# Nanobody design against a YHS domain-containing protein

The target is a YHS domain-containing protein from a Chloroflexota bacterium.

Target sequence (possibly a single domain): MEHQHQHDQAAHASNEHIDPVCGMTVVEGREAARAEHNGDTYYFCGKGCQVAFNKNPEKFLKEGPSMQM

Starting nanobody, numbered sequentially along the chain: QVQLVETGGGLVQPGGSLRLSCAASGFTFDDHYNGWARQVPGKGLEWVSYINDEDMTYYQSSVKGRFTISRDNAKSTVYLQMNSLKPEDTAVYYCARLVFEDDDDDEYVVRYYWGQGTQVTVSS

Backbone model:
């Protein structure tokens, strides 16, 4: 399960969040950073994603991660 | 001149192991985030694992406990140790580096740099 020795909580989906900047999954409590926007909490895989989000939160919430190959 | 080069892919039997390496060159920015994504045949690109600039790591649930990401900043190289490989791990694996540019007049930009990929095939 999500932690070593996996614990017994059935709410794994509620503890996982998608970083709105990079699209990576972040486990609540193991995030590098958080931000509040319009009463909602967002979780980030790294501080760079938090900085990017805070400069233009609506862009990332509307468009999603800007992943290109 | 910026380049990411993956090595270490190949054919392996189920239960086997491979170690992928991603050597970076030509970057003038600090290593910020490094990750591995894969493209399974017939599916889109999905993140497998990442390591941020503070060495915090994440693993997709399907690989957690089997794969380990690590980084050697002195060699500008990121590794993915893949153990207990399964047929569903068959994919082209790409290393990625995310770079964040501040002081942009318009907006803070996230740029993705990708290698050319290395094939991993898990089959008997």
């Amino acid at each position: 399960m999500e932690h070593q020795h996996q614990h017994d909580q059935a709410a794994h989906a509620s503890n996982e969040h998608i970083d709105p900047v990079c699209g990576m999954t972040v486990v609540e409590g193991r995030e590098a950073a958080r931000a509040e926007h319009n009463g909602d909490t967002y979780y980030f895989c790294g501080k760079g994603c938090q900085v990017a989000f805070n400069k233009n939160p609506e862009k990332f919430l509307k468009e999603g991660p800007s992943m290109q190959m | 001149q910026v380049q990411l080069v993956e090595t270490g892919g190949g054919l392996v039997q189920p239960g086997g192991s491979l170690r992928l390496s991603c050597a970076a060159s030509g970057f003038t920015f600090d290593d910020h985030y490094n990750g591995w994504a894969r493209q399974v045949p017939g599916k889109g690109l999905e993140w497998v694992s990442y390591i941020n600039d503070e060495d915090m790591t994440y693993y997709q649930s399907s690989v957690k406990g089997r794969f380990t990401i690590s980084r050697d900043n002195a060699k500008s190289t990121v590794y993915l140790q893949m153990n207990s490989l399964k047929p569903e791990d068959t994919a082209v694996y790409y290393c990625a580096r995310l770079v964040f540019e501040d002081d942009d007049d318009d907006e803070y930009v996230v740029r993705y740099y990708w290698g050319q990929g290395t094939q991993v095939t898990v089959s008997s």

All structures and outcomes here are computed predictions, untested by experiment.

## CDR1 and CDR2

Were the binder to take on p.Tyr33Phe + p.Asn52Pro, the predicted result would be a loss of binding. In the starting design, Tyr33 of CDR1 lies against target Cys45, Gly46 and Cys49 and hydrogen-bonds to the backbone from Gly46 to Gly48, while Asn52 of CDR2 bonds to the backbone of target Cys45. The mutant cannot be placed reliably on the target. Neither new side chain can hydrogen-bond, and proline may distort CDR2, but their effects cannot be separated. The starting design remains the incumbent, the best so far.

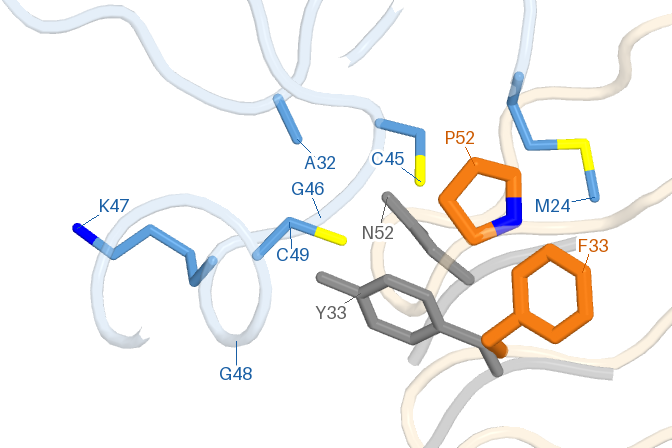
p.Tyr33Phe + p.Asn52Pro near target Cys45 to Cys49, with old side chains gray, new ones orange and target residues blue. Here and below, any dashes link polar atoms that lie close in one sampled model; the text follows the consensus of the predictions, so the two can differ.

On its own, p.Tyr50Asp seems to hurt predicted binding badly. Tyr50 of CDR2 rests against target Met24 and Cys45 and hydrogen-bonds to the Thr25 backbone. With aspartate there, no dependable complex emerges. A short, charged side chain is probably a poor replacement for a ring covering sulfur-containing residues, and the incumbent stays.

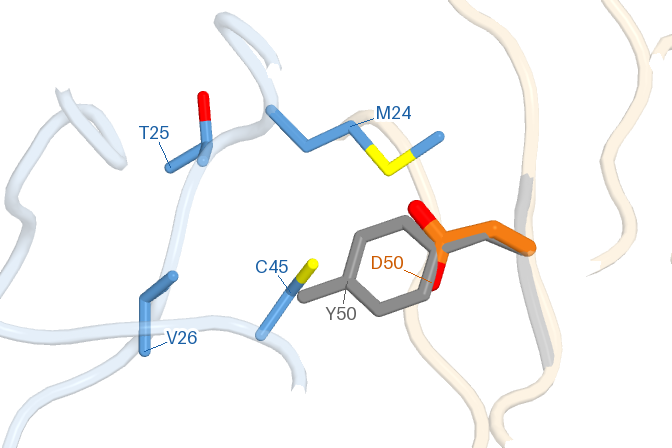
p.Tyr50Asp laid onto the incumbent's pose, beside target Met24, Thr25 and Cys45.

## CDR2 and CDR3

The verdict on p.Glu54Ala + p.Tyr58Arg + p.Tyr108Gln is reduced predicted binding. In the incumbent's CDR2, Glu54 forms a salt bridge with target Lys47 and Tyr58 leans on target Thr25. Tyr108 of CDR3 covers Val51, Ala52 and Lys55 on a target helix. The mutant gives up an acid and both rings, but its placement is too uncertain to show which matters. It is dropped.

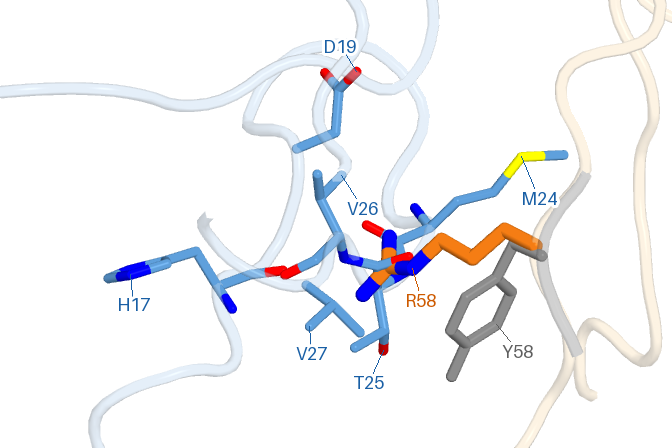
p.Tyr58Arg laid onto the incumbent's pose, near target Met24 to Val27.

For the binder in complex with the target, p.Tyr58Phe + p.Tyr108Arg is predicted to be a strongly affinity-enhancing change. The ring at binder position 58 trades target Thr25 for Met24, Val26 and Cys45, a nonpolar patch that plausibly suits it better without the hydroxyl. Arg108 keeps only the contact with target Ala52. Elsewhere, binder Trp47, Asp106 and Glu107 gain contacts with target Gly23, Lys55 and Asn56 respectively. Binder Tyr50 loses its backbone hydrogen bond, suggesting that its value lies mainly in packing. Neither substitution can be credited alone, and both enter the new incumbent.

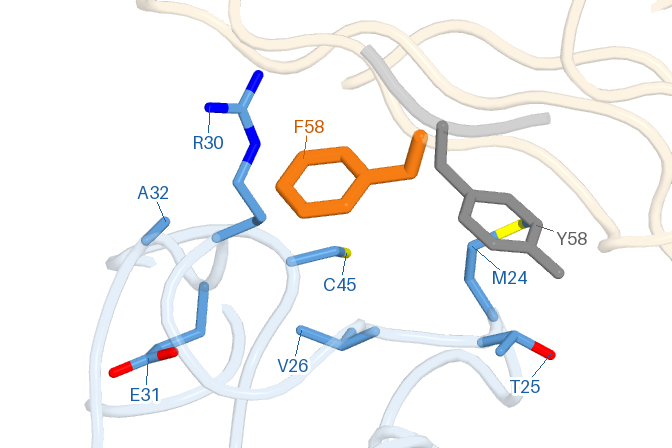
p.Tyr58Phe with target Met24, Thr25, Val26 and Cys45.

For the p.Glu54Asp + p.Leu98Thr + p.Glu107Asp mutant, computed affinity relative to the incumbent rises. The shorter Asp54 loses the salt bridge to target Lys47. In CDR3, Thr98 gives up leucine's faint contact with target Cys22, and Asp107 holds target Asn56 much as glutamate does. Binder Ser61 gains a hydrogen bond to target Glu16, and binder Tyr112 moves from target Ser66 to Met67. The contacts at the substituted sites do not explain the gain. All three substitutions are carried forward.

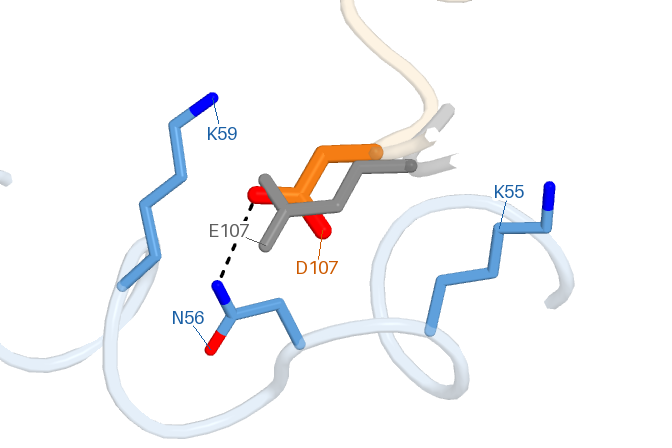
p.Glu107Asp beside target Lys55, Asn56 and Lys59.

## Across the three CDRs

Modelled on the target, p.Tyr33Asp + p.Met56Asp + p.Arg108Leu is a probable impairment, and a large one. Asp33 only grazes target Gly46 and lacks tyrosine's hydrogen bonds to the Lys47 and Gly48 backbone. In CDR2, position 56 exchanges packing against target Ala32 for a salt bridge with Arg30, while Leu108 meets target Val51 instead of Ala52. The whole binder shifts, and its Trp47 loses a hydrogen bond to the target's Cys22 backbone and its contact with Gly23. That rearrangement may outweigh the new salt bridge. The incumbent is kept.

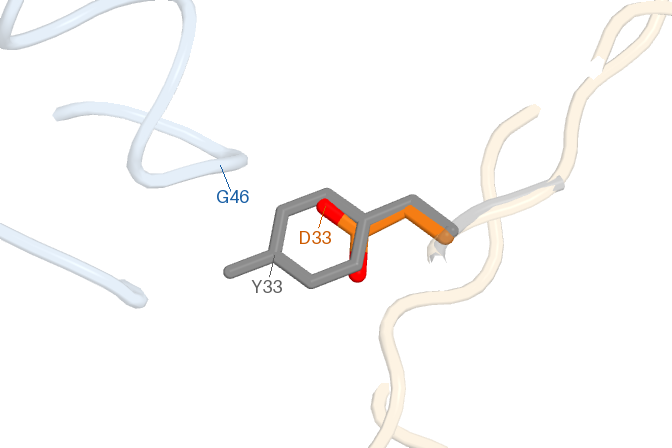
p.Tyr33Asp near target Gly46, with the old binder laid onto the new pose.

Were the binder to adopt p.Tyr59Leu + p.Phe100Met + p.Asp107Glu, a large loss of binding would be expected. Tyr59 of CDR2 brushes target Met24 and Thr25, and leucine brushes only Met24. Met100 of CDR3 retains phenylalanine's contacts with target Gly48 and Cys49. Glu107 keeps the hydrogen bond to target Asn56, without the packing, and adds a salt bridge to Lys59. In the binder's framework, Ser61 and Lys64 both lose polar links to target Glu16. Those losses may contribute, though no single substitution can be blamed, and none is kept.

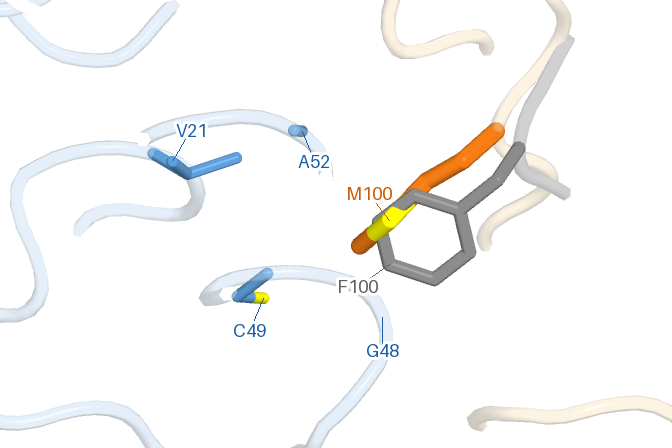
p.Phe100Met with target Val21, Gly48, Cys49 and Ala52.

## CDR3 and accompanying CDR2 positions

The single substitution p.Val110Pro seems to help modelled binding. Val110 of CDR3 hardly reaches target Val21, whereas proline sits firmly against it. Binder Phe100 also gains contact with target Ala52, and binder Asp107 with target Lys59. Proline is compact and nonpolar and restricts the backbone, so it may both fit Val21 and hold the loop in a useful shape. This mutant becomes the incumbent.

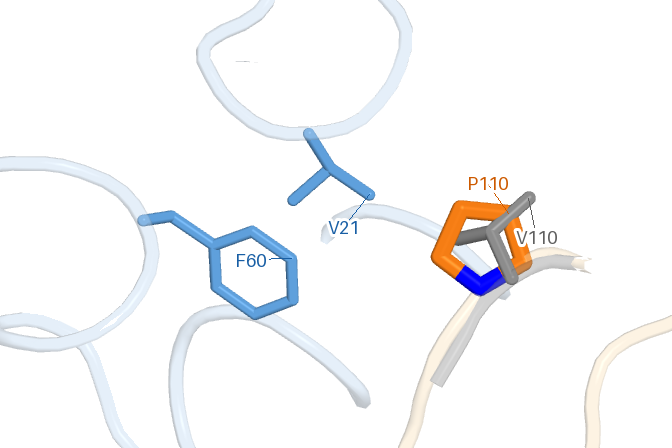
p.Val110Pro beside target Val21 and Phe60.

The computed verdict on p.Asp54Glu + p.Phe58Met + p.Pro110Phe is greatly reduced binding. Asp54 has no stable partner in the incumbent, but Phe58 covers target Met24, Val26 and Cys45, and Pro110 meets target Val21. The mutant yields no trustworthy complex. Both packing positions stay hydrophobic, which hints that shape matters too, although the individual effects are unresolved. The incumbent stands.

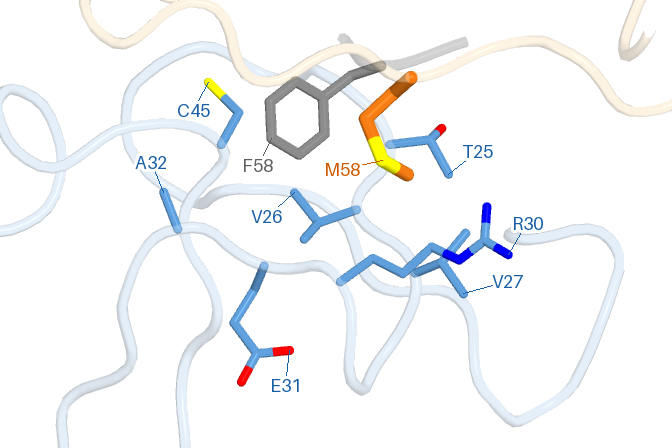
p.Phe58Met near target Thr25, Val26, Ala32 and Cys45.

In the modelled complex, p.Arg108Leu is a roughly affinity-neutral change. Arginine touches target Ala52, and leucine touches both Val51 and Ala52. The added nonpolar contact brings no clear benefit, and the positive charge appears dispensable. The incumbent retains Arg108.

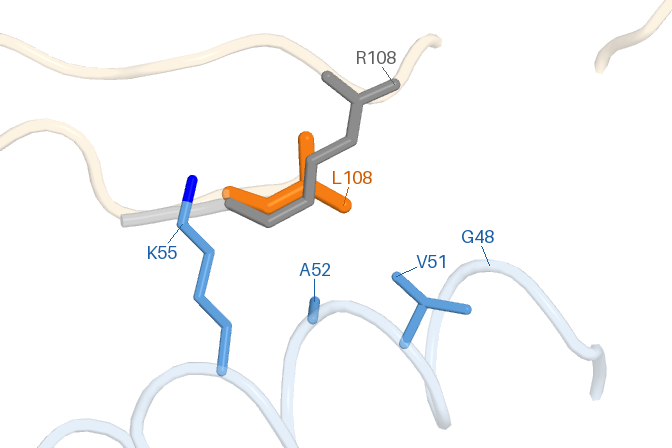
p.Arg108Leu with target Gly48, Val51, Ala52 and Lys55.

For p.Glu101Arg + p.Arg108Leu, predicted affinity stays about level with the incumbent's. Position 101 of CDR3 makes no lasting target contact with either charge, which may be why the reversal is tolerated. Leu108 again reaches target Val51 and Ala52, and binder Asp103 gains a salt bridge to target Lys59. Neither substitution is adopted.

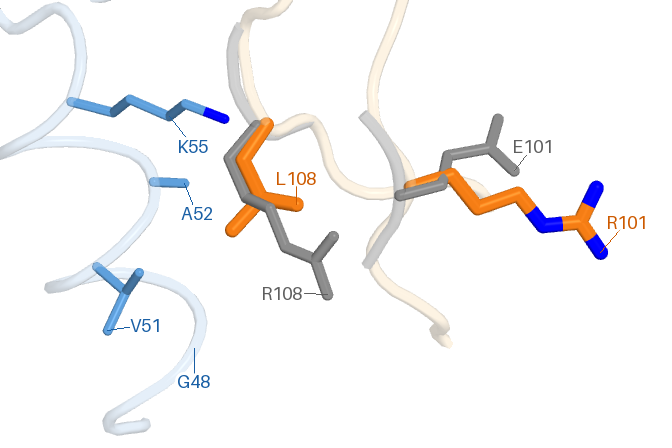
p.Glu101Arg + p.Arg108Leu, with target Val51, Ala52 and Lys55.

On the target, p.Asp102Tyr + p.Asp106Gly + p.Arg108Leu is a probable wash for predicted binding. Asp102 and Asp106 of CDR3 both form salt bridges with target Lys55 in the incumbent. In the mutant, Gly106 loses contact, while Tyr102 and Leu108 lie against that lysine. Binder Asp103 and Asp107 pair with target Lys59, and binder Val109 meets target Phe60. The acidic loop seems able to offset lost interactions with new ones. The incumbent is unchanged.

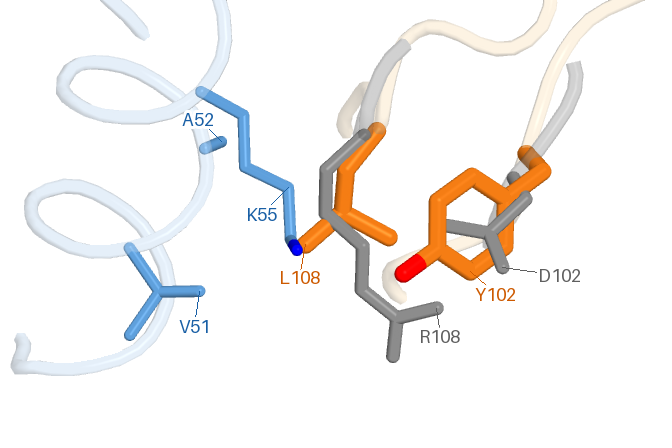
p.Asp102Tyr + p.Arg108Leu near target Val51, Ala52 and Lys55.

Were the binder to carry p.Met56Glu + p.Arg108Leu, little change in binding would be expected. Glu56 preserves methionine's contact with target Ala32, perhaps through the nonpolar stem of its side chain, and Leu108 again adds target Val51. Binder Asp103 pairs with target Lys59, while binder Phe58 loses touch with target Met24. The mutant is not carried forward.

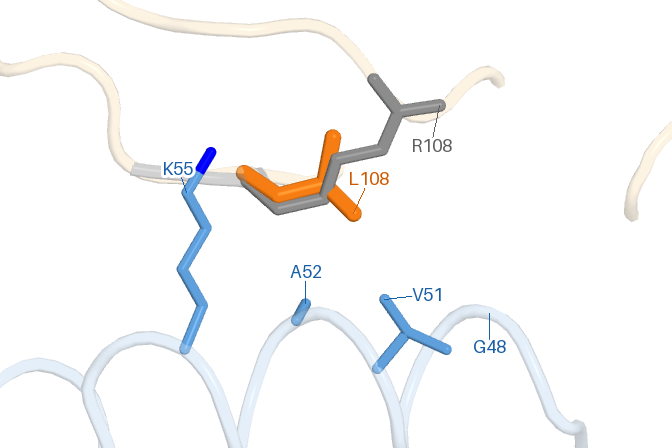
p.Arg108Leu beside target Gly48, Val51, Ala52 and Lys55.

Together, p.Asp54Gly + p.Asp106Gly + p.Pro110Asn seem to hurt predicted binding severely. Asp54 has no steady contact to lose, but Asp106 holds target Lys55 by a salt bridge and a backbone hydrogen bond, and Pro110 rests on target Val21. No reliable binding mode is found for the mutant. Since Gly106 is tolerated in an earlier combination, a polar asparagine facing Val21, or the combined loosening of the loops, is a likelier cause. The incumbent stays.

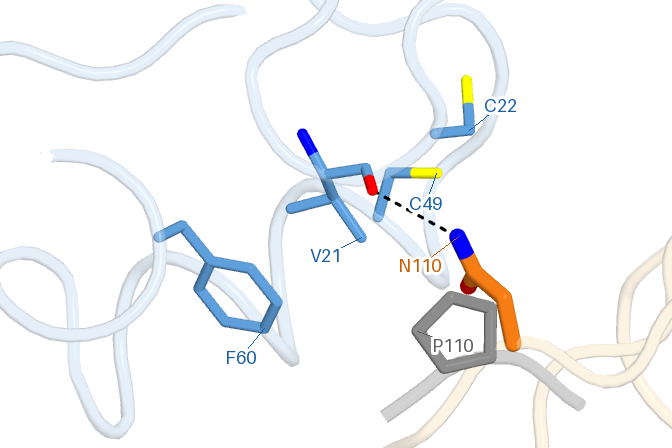
p.Pro110Asn near target Val21, Cys22, Cys49 and Phe60.

## CDR2 and CDR1 side chains

The verdict on p.Phe58Leu is sharply reduced predicted binding. Leucine still meets target Val26 and Cys45 but no longer Met24. That alone is an unlikely explanation, since p.Met56Glu + p.Arg108Leu loses the same contact harmlessly. Here, however, binder Trp47, Ser61 and Tyr112 also lose contacts with target Gly23, Glu16 and Met67 respectively, although binder Tyr33 gains hydrogen bonds to the target backbone. The flat phenyl ring may therefore help seat the wider interface. Phe58 is retained.

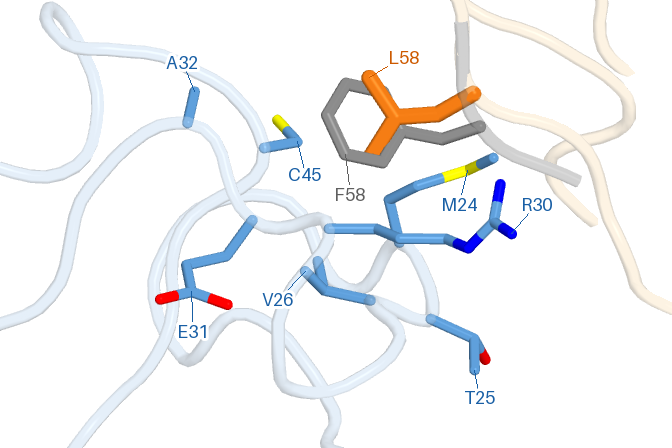
p.Phe58Leu with target Met24, Val26 and Cys45.

For the bound nanobody, p.Asn34His is predicted to be about affinity-neutral. Neither side chain at this CDR1 position engages the target steadily. Binder Phe100 loses its contact with target Ala52 at no evident cost, and the incumbent keeps Asn34.

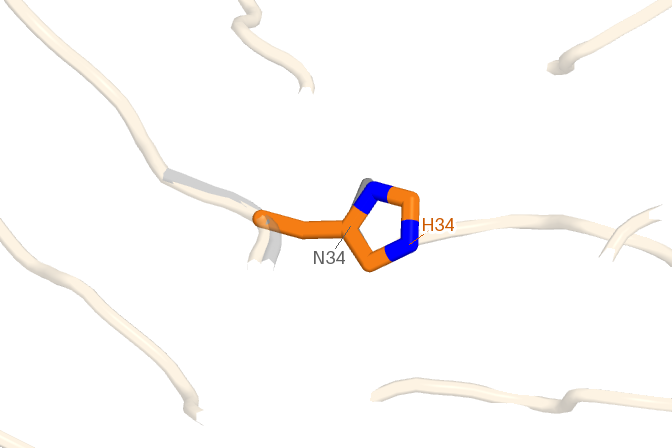
p.Asn34His, with no target residue close enough to be drawn.

For p.Tyr33Asp alone, computed affinity relative to the incumbent stays roughly level. Tyr33 lies on target Gly46 and hydrogen-bonds to the Lys47 and Gly48 backbone, whereas aspartate makes no persistent contact, so the contacts do not explain the tolerance. The result suggests that the earlier losses involving position 33 owe more to the accompanying substitutions or to the different backgrounds. Tyr33 stays.

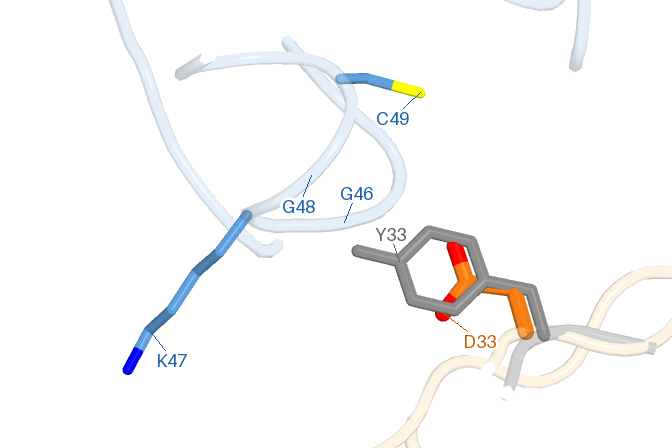
p.Tyr33Asp beside target Gly46 to Cys49.

## The whole interface

The best design is the incumbent, which carries p.Glu54Asp + p.Tyr58Phe + p.Leu98Thr + p.Glu107Asp + p.Tyr108Arg + p.Val110Pro. It is predicted to bind far better than the starting nanobody, and its interface is modelled with confidence.

Final sequence: QVQLVETGGGLVQPGGSLRLSCAASGFTFDDHYNGWARQVPGKGLEWVSYINDDDMTFYQSSVKGRFTISRDNAKSTVYLQMNSLKPEDTAVYYCARTVFEDDDDDDRVPRYYWGQGTQVTVSS

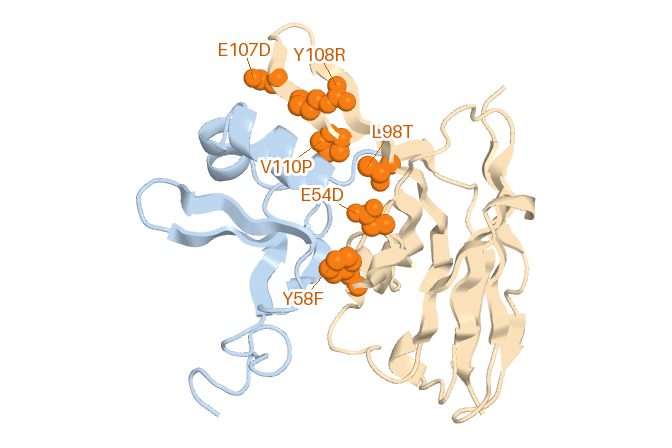
The final complex, with the target pale blue, the binder pale orange and side chains that differ from the start as orange spheres.

The predictions favor aromatic rings over the target's Met24, Val26 and Cys45 patch, supplied by binder Tyr50 and Phe58, and a compact, rigid Pro110 against target Val21. Single substitutions support each of these. Binder Trp47 adjoins the same patch, Asn52 bonds to the target backbone at Cys45, and Phe100 covers target Gly48, Cys49 and Ala52. The framework's Leu45, Tyr94 and Trp114 offer a hydrophobic surface to target Met67 and Met69. These further contacts look worth keeping, though none is tested alone.

An acidic CDR3 appears to suit target Lys55 and Lys59, with some freedom in where the acids sit. Asp54, Thr98 and Asp107 are favored as a set. Binder positions 33, 34, 56, 101, 102, 106 and 108 each tolerate at least one alternative without a predicted gain.

The predictions argue against aspartate at binder position 50 and leucine at 58. Less directly, they disfavor proline at 52, methionine or arginine at 58, and bulky or polar residues at 110. They also give no reason to trade the central packing for an extra salt bridge.